A tryptophan on a target helix was the most distinctive residue of this site, on an HTH hxlR-type domain-containing protein from Pseudomonadota.

Target sequence: MENKTNDVNMHEEMRRAFNILSGKWKLEIMWLLNQKIYRFGELKKGIPGITQHMLTTKLRELEADGLISRKVYAEVPPRVEYSITAKAKGLEPTMRELTKWWIKHKDTTVINKISVGRPTKQ

Starting minibinder, 67 residues: SKAAREMYEMKREAMKEELEEAEKQVEEEEPGLSPEEREKKVLLIIAENPKMSWDLFMYVYYKEKLQ

Computed backbone of the complex, before any changes:
Amino acid sequence: MENKTNDVNMHEEMRRAFNILSGKWKLEIMWLLNQKIYRFGELKKGIPGITQHMLTTKLRELEADGLISRKVYAEVPPRVEYSITAKAKGLEPTMRELTKWWIKHKDTTVINKISVGRPTKQ
Amino acid sequence: SKAAREMYEMKREAMKEELEEAEKQVEEEEPGLSPEEREKKVLLIIAENPKMSWDLFMYVYYKEKLQ
């Protein structure tokens, strides 16, 4: 029983990782939060083109996935801060290897570009 | 788009010192590389710094998006 639950959790975790890589604005949010703790307005200023509604939605999704943490400090006025979680920090080696793979291979399709055309003779 | 251009410039500026250092290293160690070979080597040097992993990924991502 617990093993079946663990299998489902692993599938959900893999899907969340792909969602980060393919989700609009999520990479940008994670990039900023990997640098320091941010407040909402600072995040919005740091991501050109994002709207308040988009940022709110993406932050809620990232929080629900356990990738960011939201803290409310009982000050006057209240201060709300966002930070990256240890779970999300664990993505760093994956991002590095993907980037290295991409840099090494982005132009290796030259053979495909040469051979796609019609052979003229021989 | 203008937003993608701004993101690219932000990522490039964030990596400015690392790019300059890697470019100097490649020029000293392997002068005569083609521009494409030089760029690849420069980026791979930066990729070895784990502190730069997110910055480098975002830089490459937005650079390709602007093509």

Every binding verdict here came from a prediction, as did every structure; nothing was measured. Replacements were made in the binder and judged against the reference, the best design so far.

## Trial 1

Methionine 7 to isoleucine accompanied tryptophan 54 to leucine. Met7 had touched target Glu28 and Pro48, while Trp54 lay among target Leu27, Met30, Trp31, Asn34 and Met95. The variant ranked lower. Ile7 kept only Pro48 and Leu54 only Trp31, suggesting that both reached less of the surface.

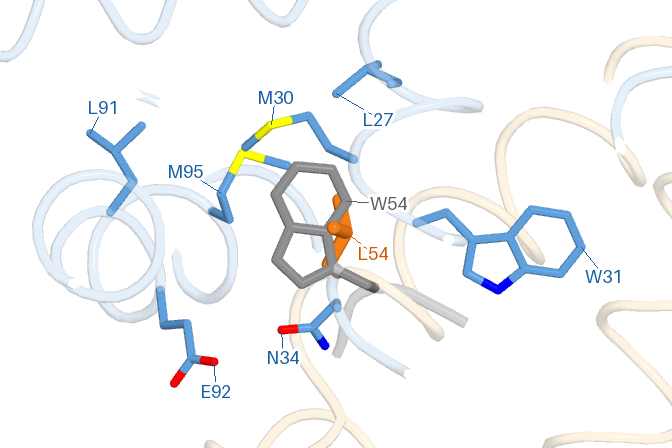
Tryptophan 54 to leucine, with the old side chain gray, the new one orange, and target residues including Trp31 and Met95 blue. Only one of the repeated predictions is pictured each time, with dashes for its possible hydrogen bonds; the discussion ignores those that don't recur across predictions.

## Trial 2

Glutamate 6 to alanine, beside target Pro48, came with leucine 44 to proline, against target Lys100, Ile103 and Lys104. Predicted affinity was lower. Ala6 still met Pro48, but Pro44 reached only Ile103 and may also have strained the binder's second helix.

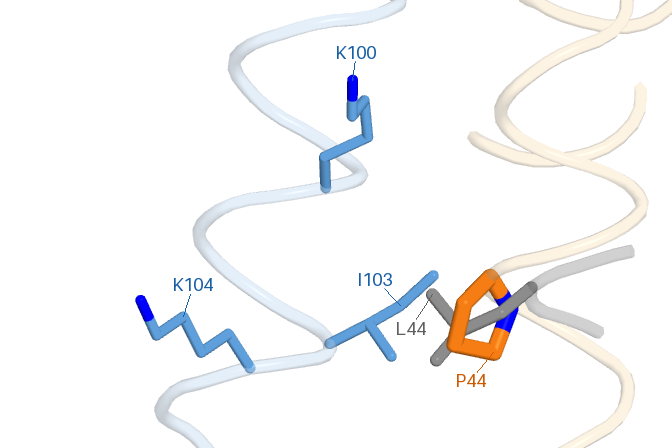
Leucine 44 to proline beside target Lys100, Ile103 and Lys104.

## Trial 3

Tryptophan 54 to leucine, in the pocket by target Met95, joined valine 60 to isoleucine and glutamate 64 to serine. Val60 and Glu64 had touched target Trp102, with Glu64 also salt-bridged to Lys106. The result was a predicted loss. Ile60 added target Ile103, apparently too little to offset an underfilled pocket and a lost salt bridge.

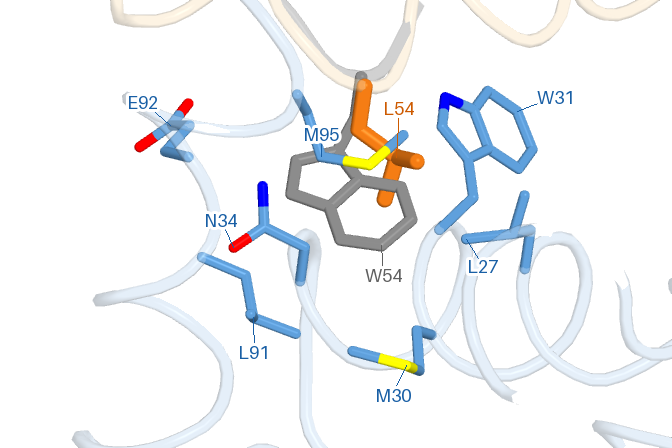
Tryptophan 54 to leucine among target Leu27, Met30, Trp31 and Met95.

## Trial 4

Lysine 11 to leucine and aspartate 55 to proline altered two neighbors of target Trp31: Lys11 had rested against it, and Asp55 had hydrogen-bonded to it. The pair gave a large predicted gain and became the reference. Both new side chains lay against Trp31, as did binder Ala14. A nonpolar surround probably suited the indole better than two charged groups, though neither replacement was tested alone.

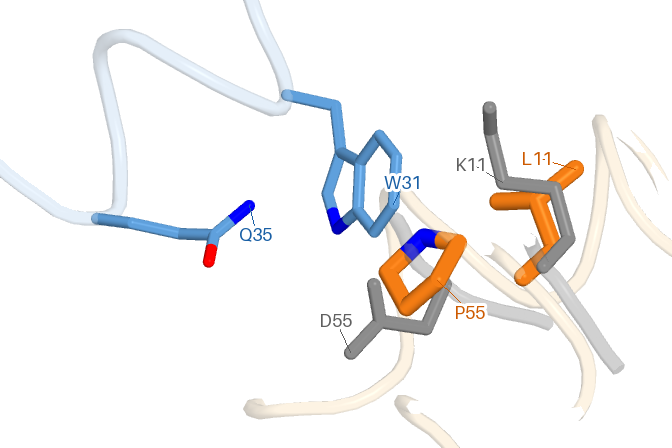
Aspartate 55 to proline and lysine 11 to leucine near target Trp31 and Gln35.

## Trial 5

The replacements were proline 50 to valine, valine 60 to serine and tyrosine 62 to arginine. On the target, Pro50 had grazed Glu92 and Arg96, Val60 had met Trp102, Ile103 and Lys106, and Tyr62 had hydrogen-bonded to Glu28. The design ranked far lower. It could not be placed reliably on the target, so no new contacts could be read.

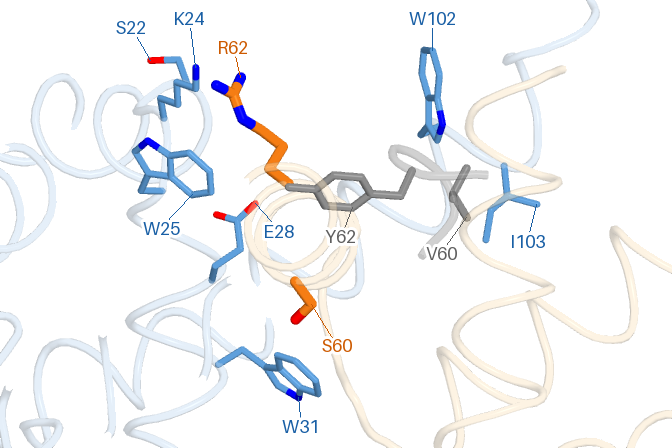
Valine 60 to serine and tyrosine 62 to arginine, overlaid on the reference pose near target Glu28, Trp102 and Ile103.

## Trial 6

Leucine 11 to asparagine, on target Trp31, was paired with tryptophan 54 to methionine, in a pocket that now included target Leu91. This was computed to be strongly unfavorable. Asn11 scarcely reached Trp31, and Met54 held only Met30 and Trp31, so lost nonpolar contact at both positions was the likely cause.

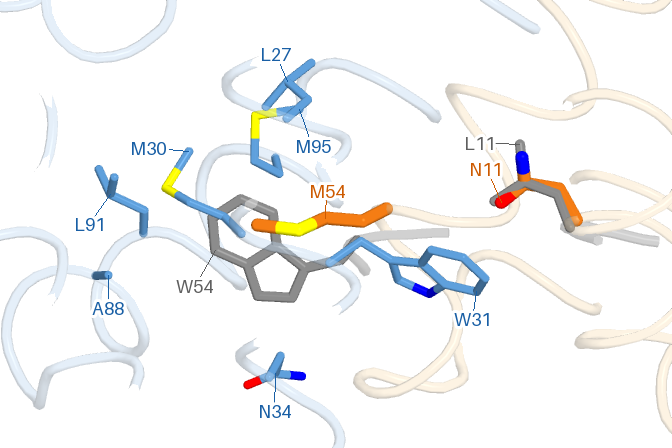
Tryptophan 54 to methionine and leucine 11 to asparagine around target Met30, Trp31 and Met95.

## Trial 7

Proline 50 to aspartate and serine 53 to arginine, both near target Glu92, accompanied tryptophan 54 to asparagine in the pocket. Predicted affinity was far lower. Asp50 formed a salt bridge with target Arg96 and Arg53 met target Asn34, but Asn54 made no lasting contact. Polar additions at the rim seemed unable to pay for a vacant pocket.

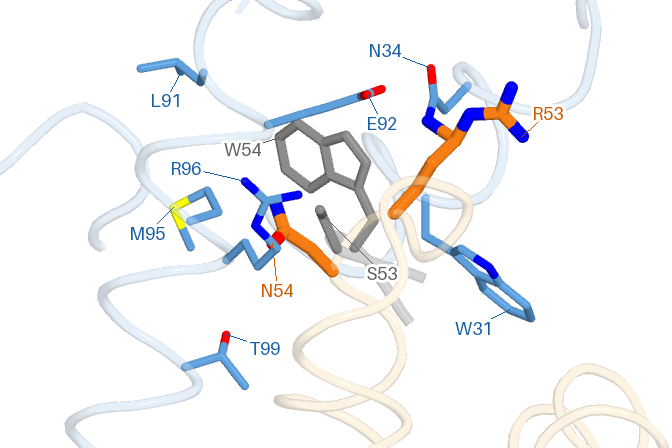
Tryptophan 54 to asparagine and serine 53 to arginine near target Trp31, Asn34 and Glu92.

## Trial 8

This trial combined alanine 14 to serine, leucine 44 to proline and tyrosine 62 to lysine. The old residues had contacted, respectively, target Trp31, the patch around Ile103, and Glu28. A large predicted loss followed. Ser14 kept Trp31 and Lys62 made a salt bridge to Glu28, while Pro44 again lost Lys100 and Lys104, plausibly part of the cost.

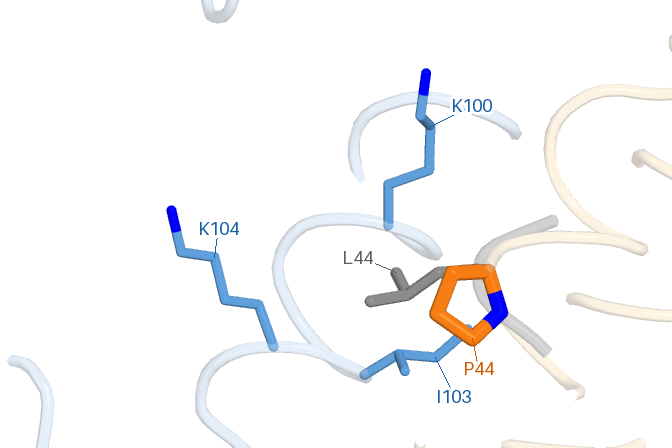
Leucine 44 to proline facing target Lys100, Ile103 and Lys104.

## Trial 9

Alanine 3 to proline came with tyrosine 8 to leucine and methionine 58 to leucine. Ala3 had touched target Pro48, Tyr8 had no regular partner, and Met58 had covered target Leu27, Glu28 and Trp31. The variant ranked higher, and all three replacements entered the reference. Pro3 added target Gly49, Leu8 stayed off the interface, and Leu58 kept the same partners. A wider contact at 3 or a less flexible side chain at 58 may have helped.

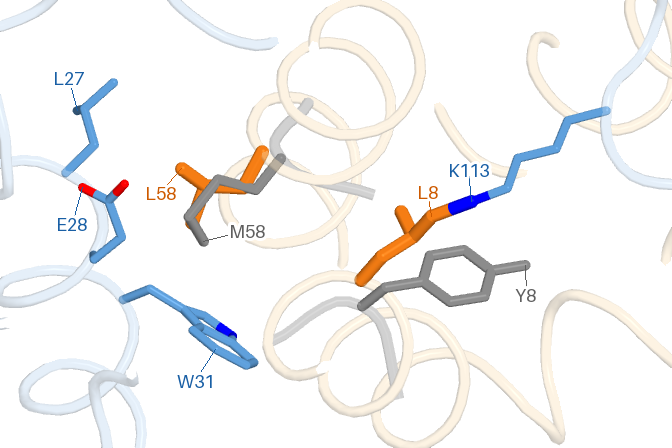
Methionine 58 to leucine and tyrosine 8 to leucine, with target Leu27, Glu28 and Trp31.

## Trial 10

Arginine 5 to serine, off the interface, joined leucine 11 to methionine and proline 55 to tryptophan, both on target Trp31. The set ranked far lower. Met11 and Trp55 still touched Trp31, so the contacts offered little explanation; the larger side chains may have fitted less well.

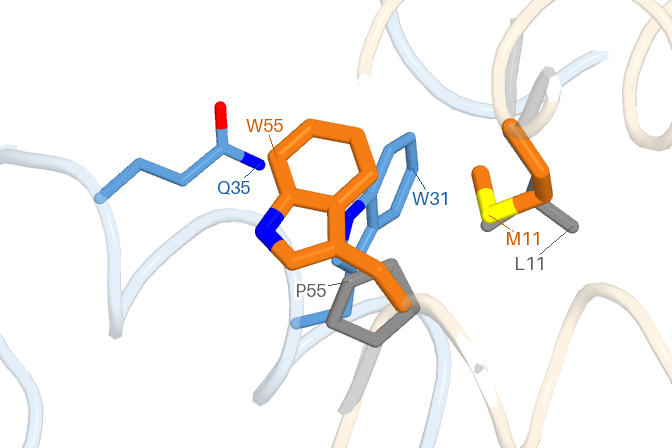
Proline 55 to tryptophan and leucine 11 to methionine beside target Trp31 and Gln35.

## Trial 11

Arginine 5 to proline was paired with tyrosine 62 to alanine. Only Tyr62 had engaged the target, leaning on Glu28 and hydrogen-bonding to it. The predicted loss was large. Ala62 gave up both interactions, and Pro5 may separately have disturbed the binder's first helix.

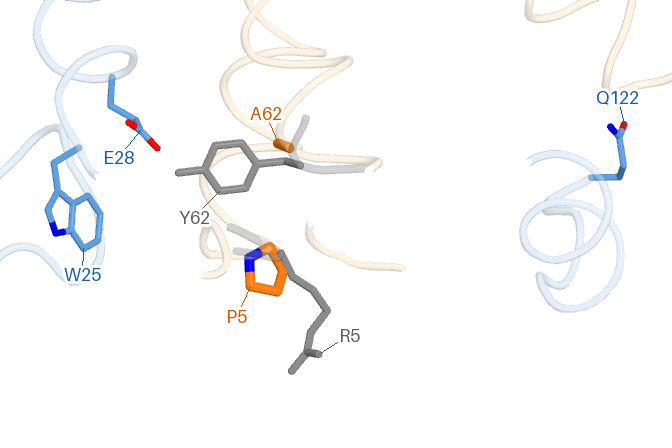
Tyrosine 62 to alanine and arginine 5 to proline, with target Trp25 and Glu28.

## Trial 12

Proline 3 to isoleucine, against target Pro48 and Gly49, accompanied glutamate 39 to valine, outside the interface. The pair was computed to be unfavorable. Ile3 kept both loop contacts and Val39 gained target Ile111, leaving no evident reason for the decline.

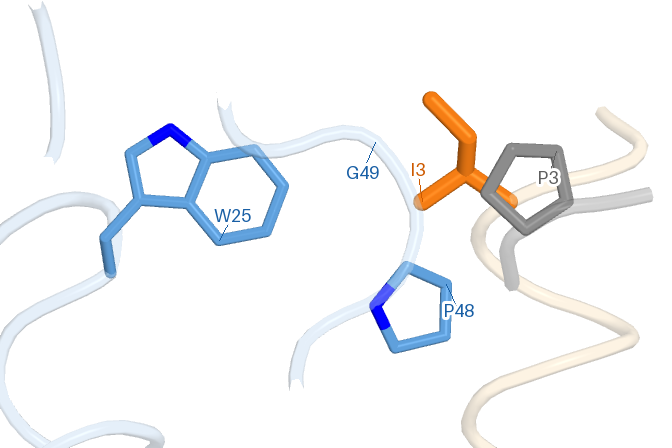
Proline 3 to isoleucine near target Trp25, Pro48 and Gly49.

## Trial 13

Proline 55 to methionine, on target Trp31, came with lysine 63 to tyrosine, which had lacked a target partner. Predicted affinity was much lower. Met55 kept Trp31 and Tyr63 reached target Val110 and Lys113, but binder Lys40 lost its hydrogen bond to the backbone of target Lys104. That loss, or giving up proline's rigidity, may have outweighed the additions.

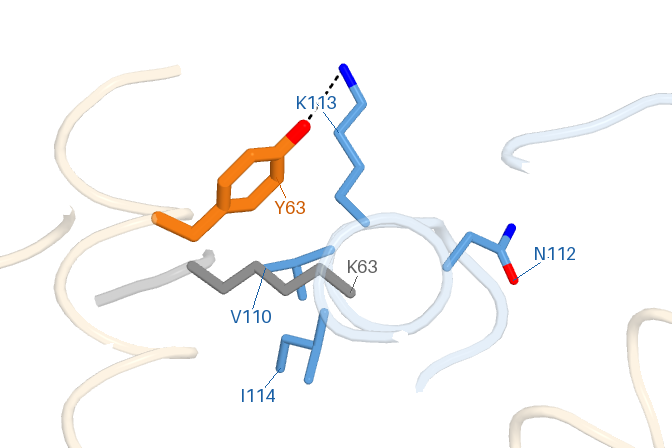
Lysine 63 to tyrosine beside target Val110 and Lys113.

## Trial 14

Leucine 11 to valine, leucine 56 to glutamine and lysine 63 to glutamate came together. The leucines had touched target Trp31 and Thr99, respectively, and Lys63 nothing consistently. The design ranked lower. Those partners were unchanged, although shorter valine and polar glutamine perhaps covered them less well.

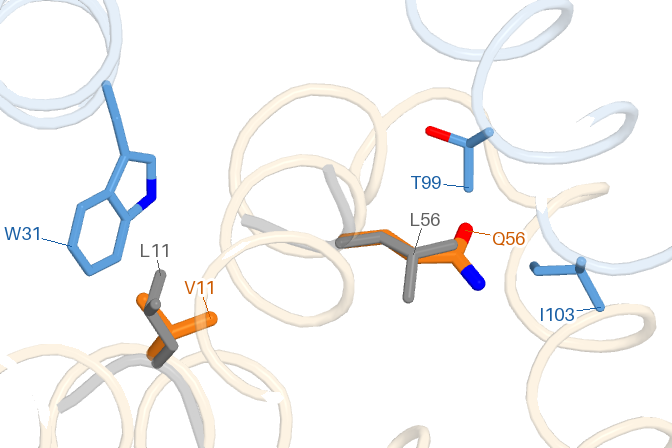
Leucine 56 to glutamine and leucine 11 to valine, with target Trp31, Thr99 and Ile103.

## Trial 15

Proline 35 to serine, off the interface, accompanied lysine 40 to tyrosine. Lys40 had lain along target Ile103 and Lys104, hydrogen-bonding to the latter's backbone. The outcome was a predicted loss. Tyr40 retained only Ile103, suggesting that the ring could not stand in for lysine's flexible chain and amine.

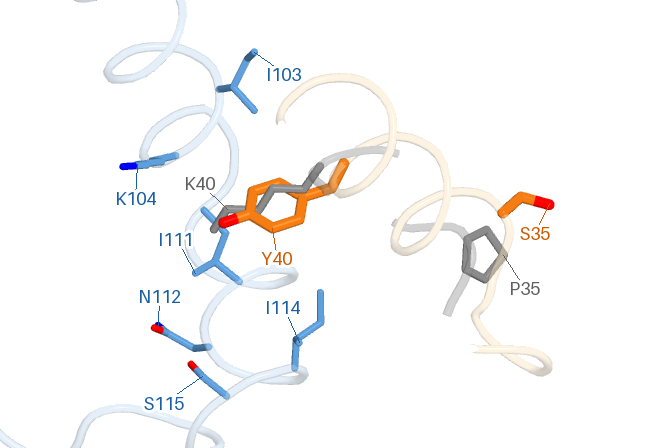
Lysine 40 to tyrosine and proline 35 to serine, with target Ile103 and Lys104.

## Trial 16

Tryptophan 54 to tyrosine changed the pocket residue, and glutamate 64 to tyrosine changed the partner of target Trp102 and Lys106. The variant ranked lower. Tyr54 made broad contact and hydrogen-bonded to the backbone of target Ala88, but lost Leu91. Tyr64 touched Lys106 without a salt bridge, so either replacement could have been responsible.

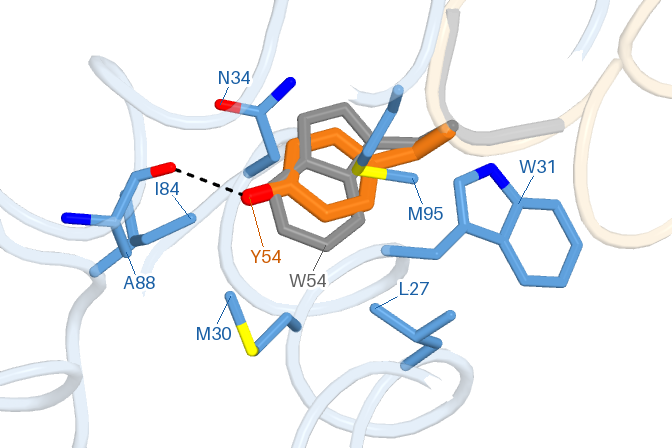
Tryptophan 54 to tyrosine among target Trp31, Ile84, Ala88 and Met95.

## Trial 17

Leucine 11 to methionine, on target Trp31, was paired with leucine 44 to valine, on target Ile103 and Lys104. This was computed to be unfavorable. Met11 kept its partner, whereas Val44 only brushed Ile103 and was probably too short to span the gap.

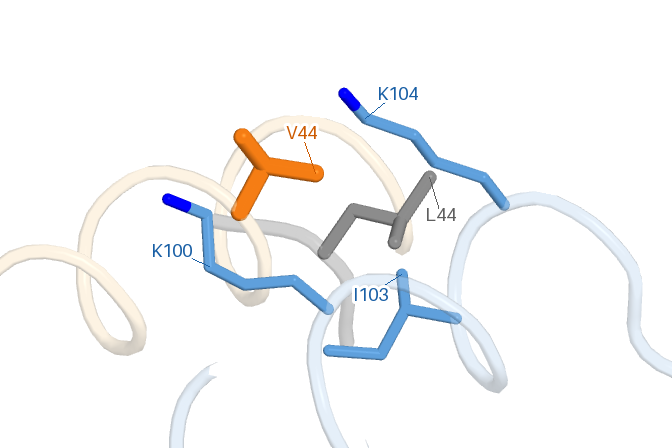
Leucine 44 to valine opposite target Lys100, Ile103 and Lys104.

## Trial 18

Alanine 47 to leucine, against target Lys100, came with glutamate 64 to histidine, against target Trp102 and Lys106. Predicted affinity was lower. Leu47 added target Arg96 and Thr99, but His64 lost both partners, binder Glu48 lost its salt bridge to Lys100, and binder Lys40 lost its hydrogen bond. These losses likely outweighed the new packing.

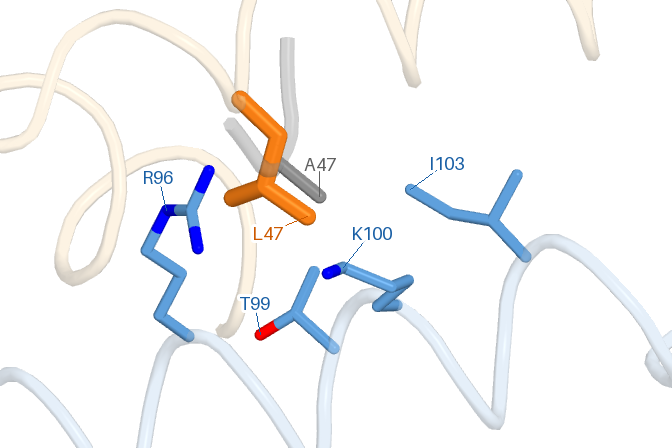
Alanine 47 to leucine near target Arg96, Thr99 and Lys100.

## What the predictions favored

The best design came from trial 9 and ranked far higher than the start. It carried alanine 3 to proline, tyrosine 8 to leucine, lysine 11 to leucine, aspartate 55 to proline and methionine 58 to leucine.

Final sequence: SKPAREMLEMLREAMKEELEEAEKQVEEEEPGLSPEEREKKVLLIIAENPKMSWPLFLYVYYKEKLQ

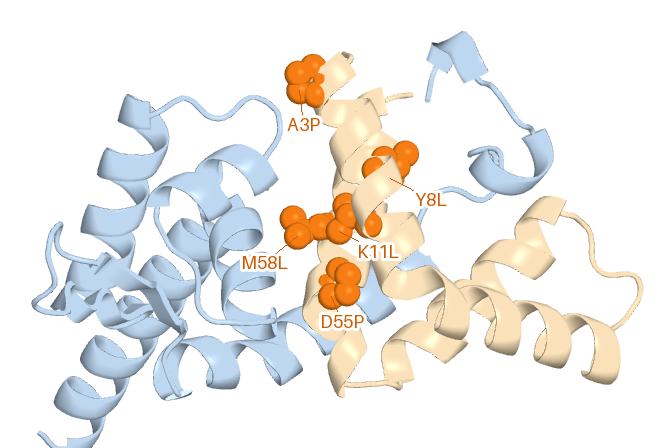
The final complex, with the target pale blue, the binder pale orange and the side chains changed from the start as orange spheres.

Because replacements always came in groups, preferences at single positions remained inferences. The predictions favored a nonpolar collar around target Trp31, including binder Leu11, Pro55 and Leu58, with binder Trp54 filling the neighboring pocket toward target Leu91 and Met95. Binder Pro3 covered the target's Pro48 loop, and Leu44 supplied an aliphatic side chain long enough to rest on target Ile103 and Lys104.

Around that core, the predictions favored keeping specific polar links: binder Tyr62 to target Glu28, Lys40 to the backbone of target Lys104, and Glu48 and Glu64 to target Lys100 and Lys106. They argued against smaller residues at 54, polar ones at 11, bulky ones at 55, and proline or valine at 44. Extra contacts at the margins did not rescue designs that gave up core packing or these polar links.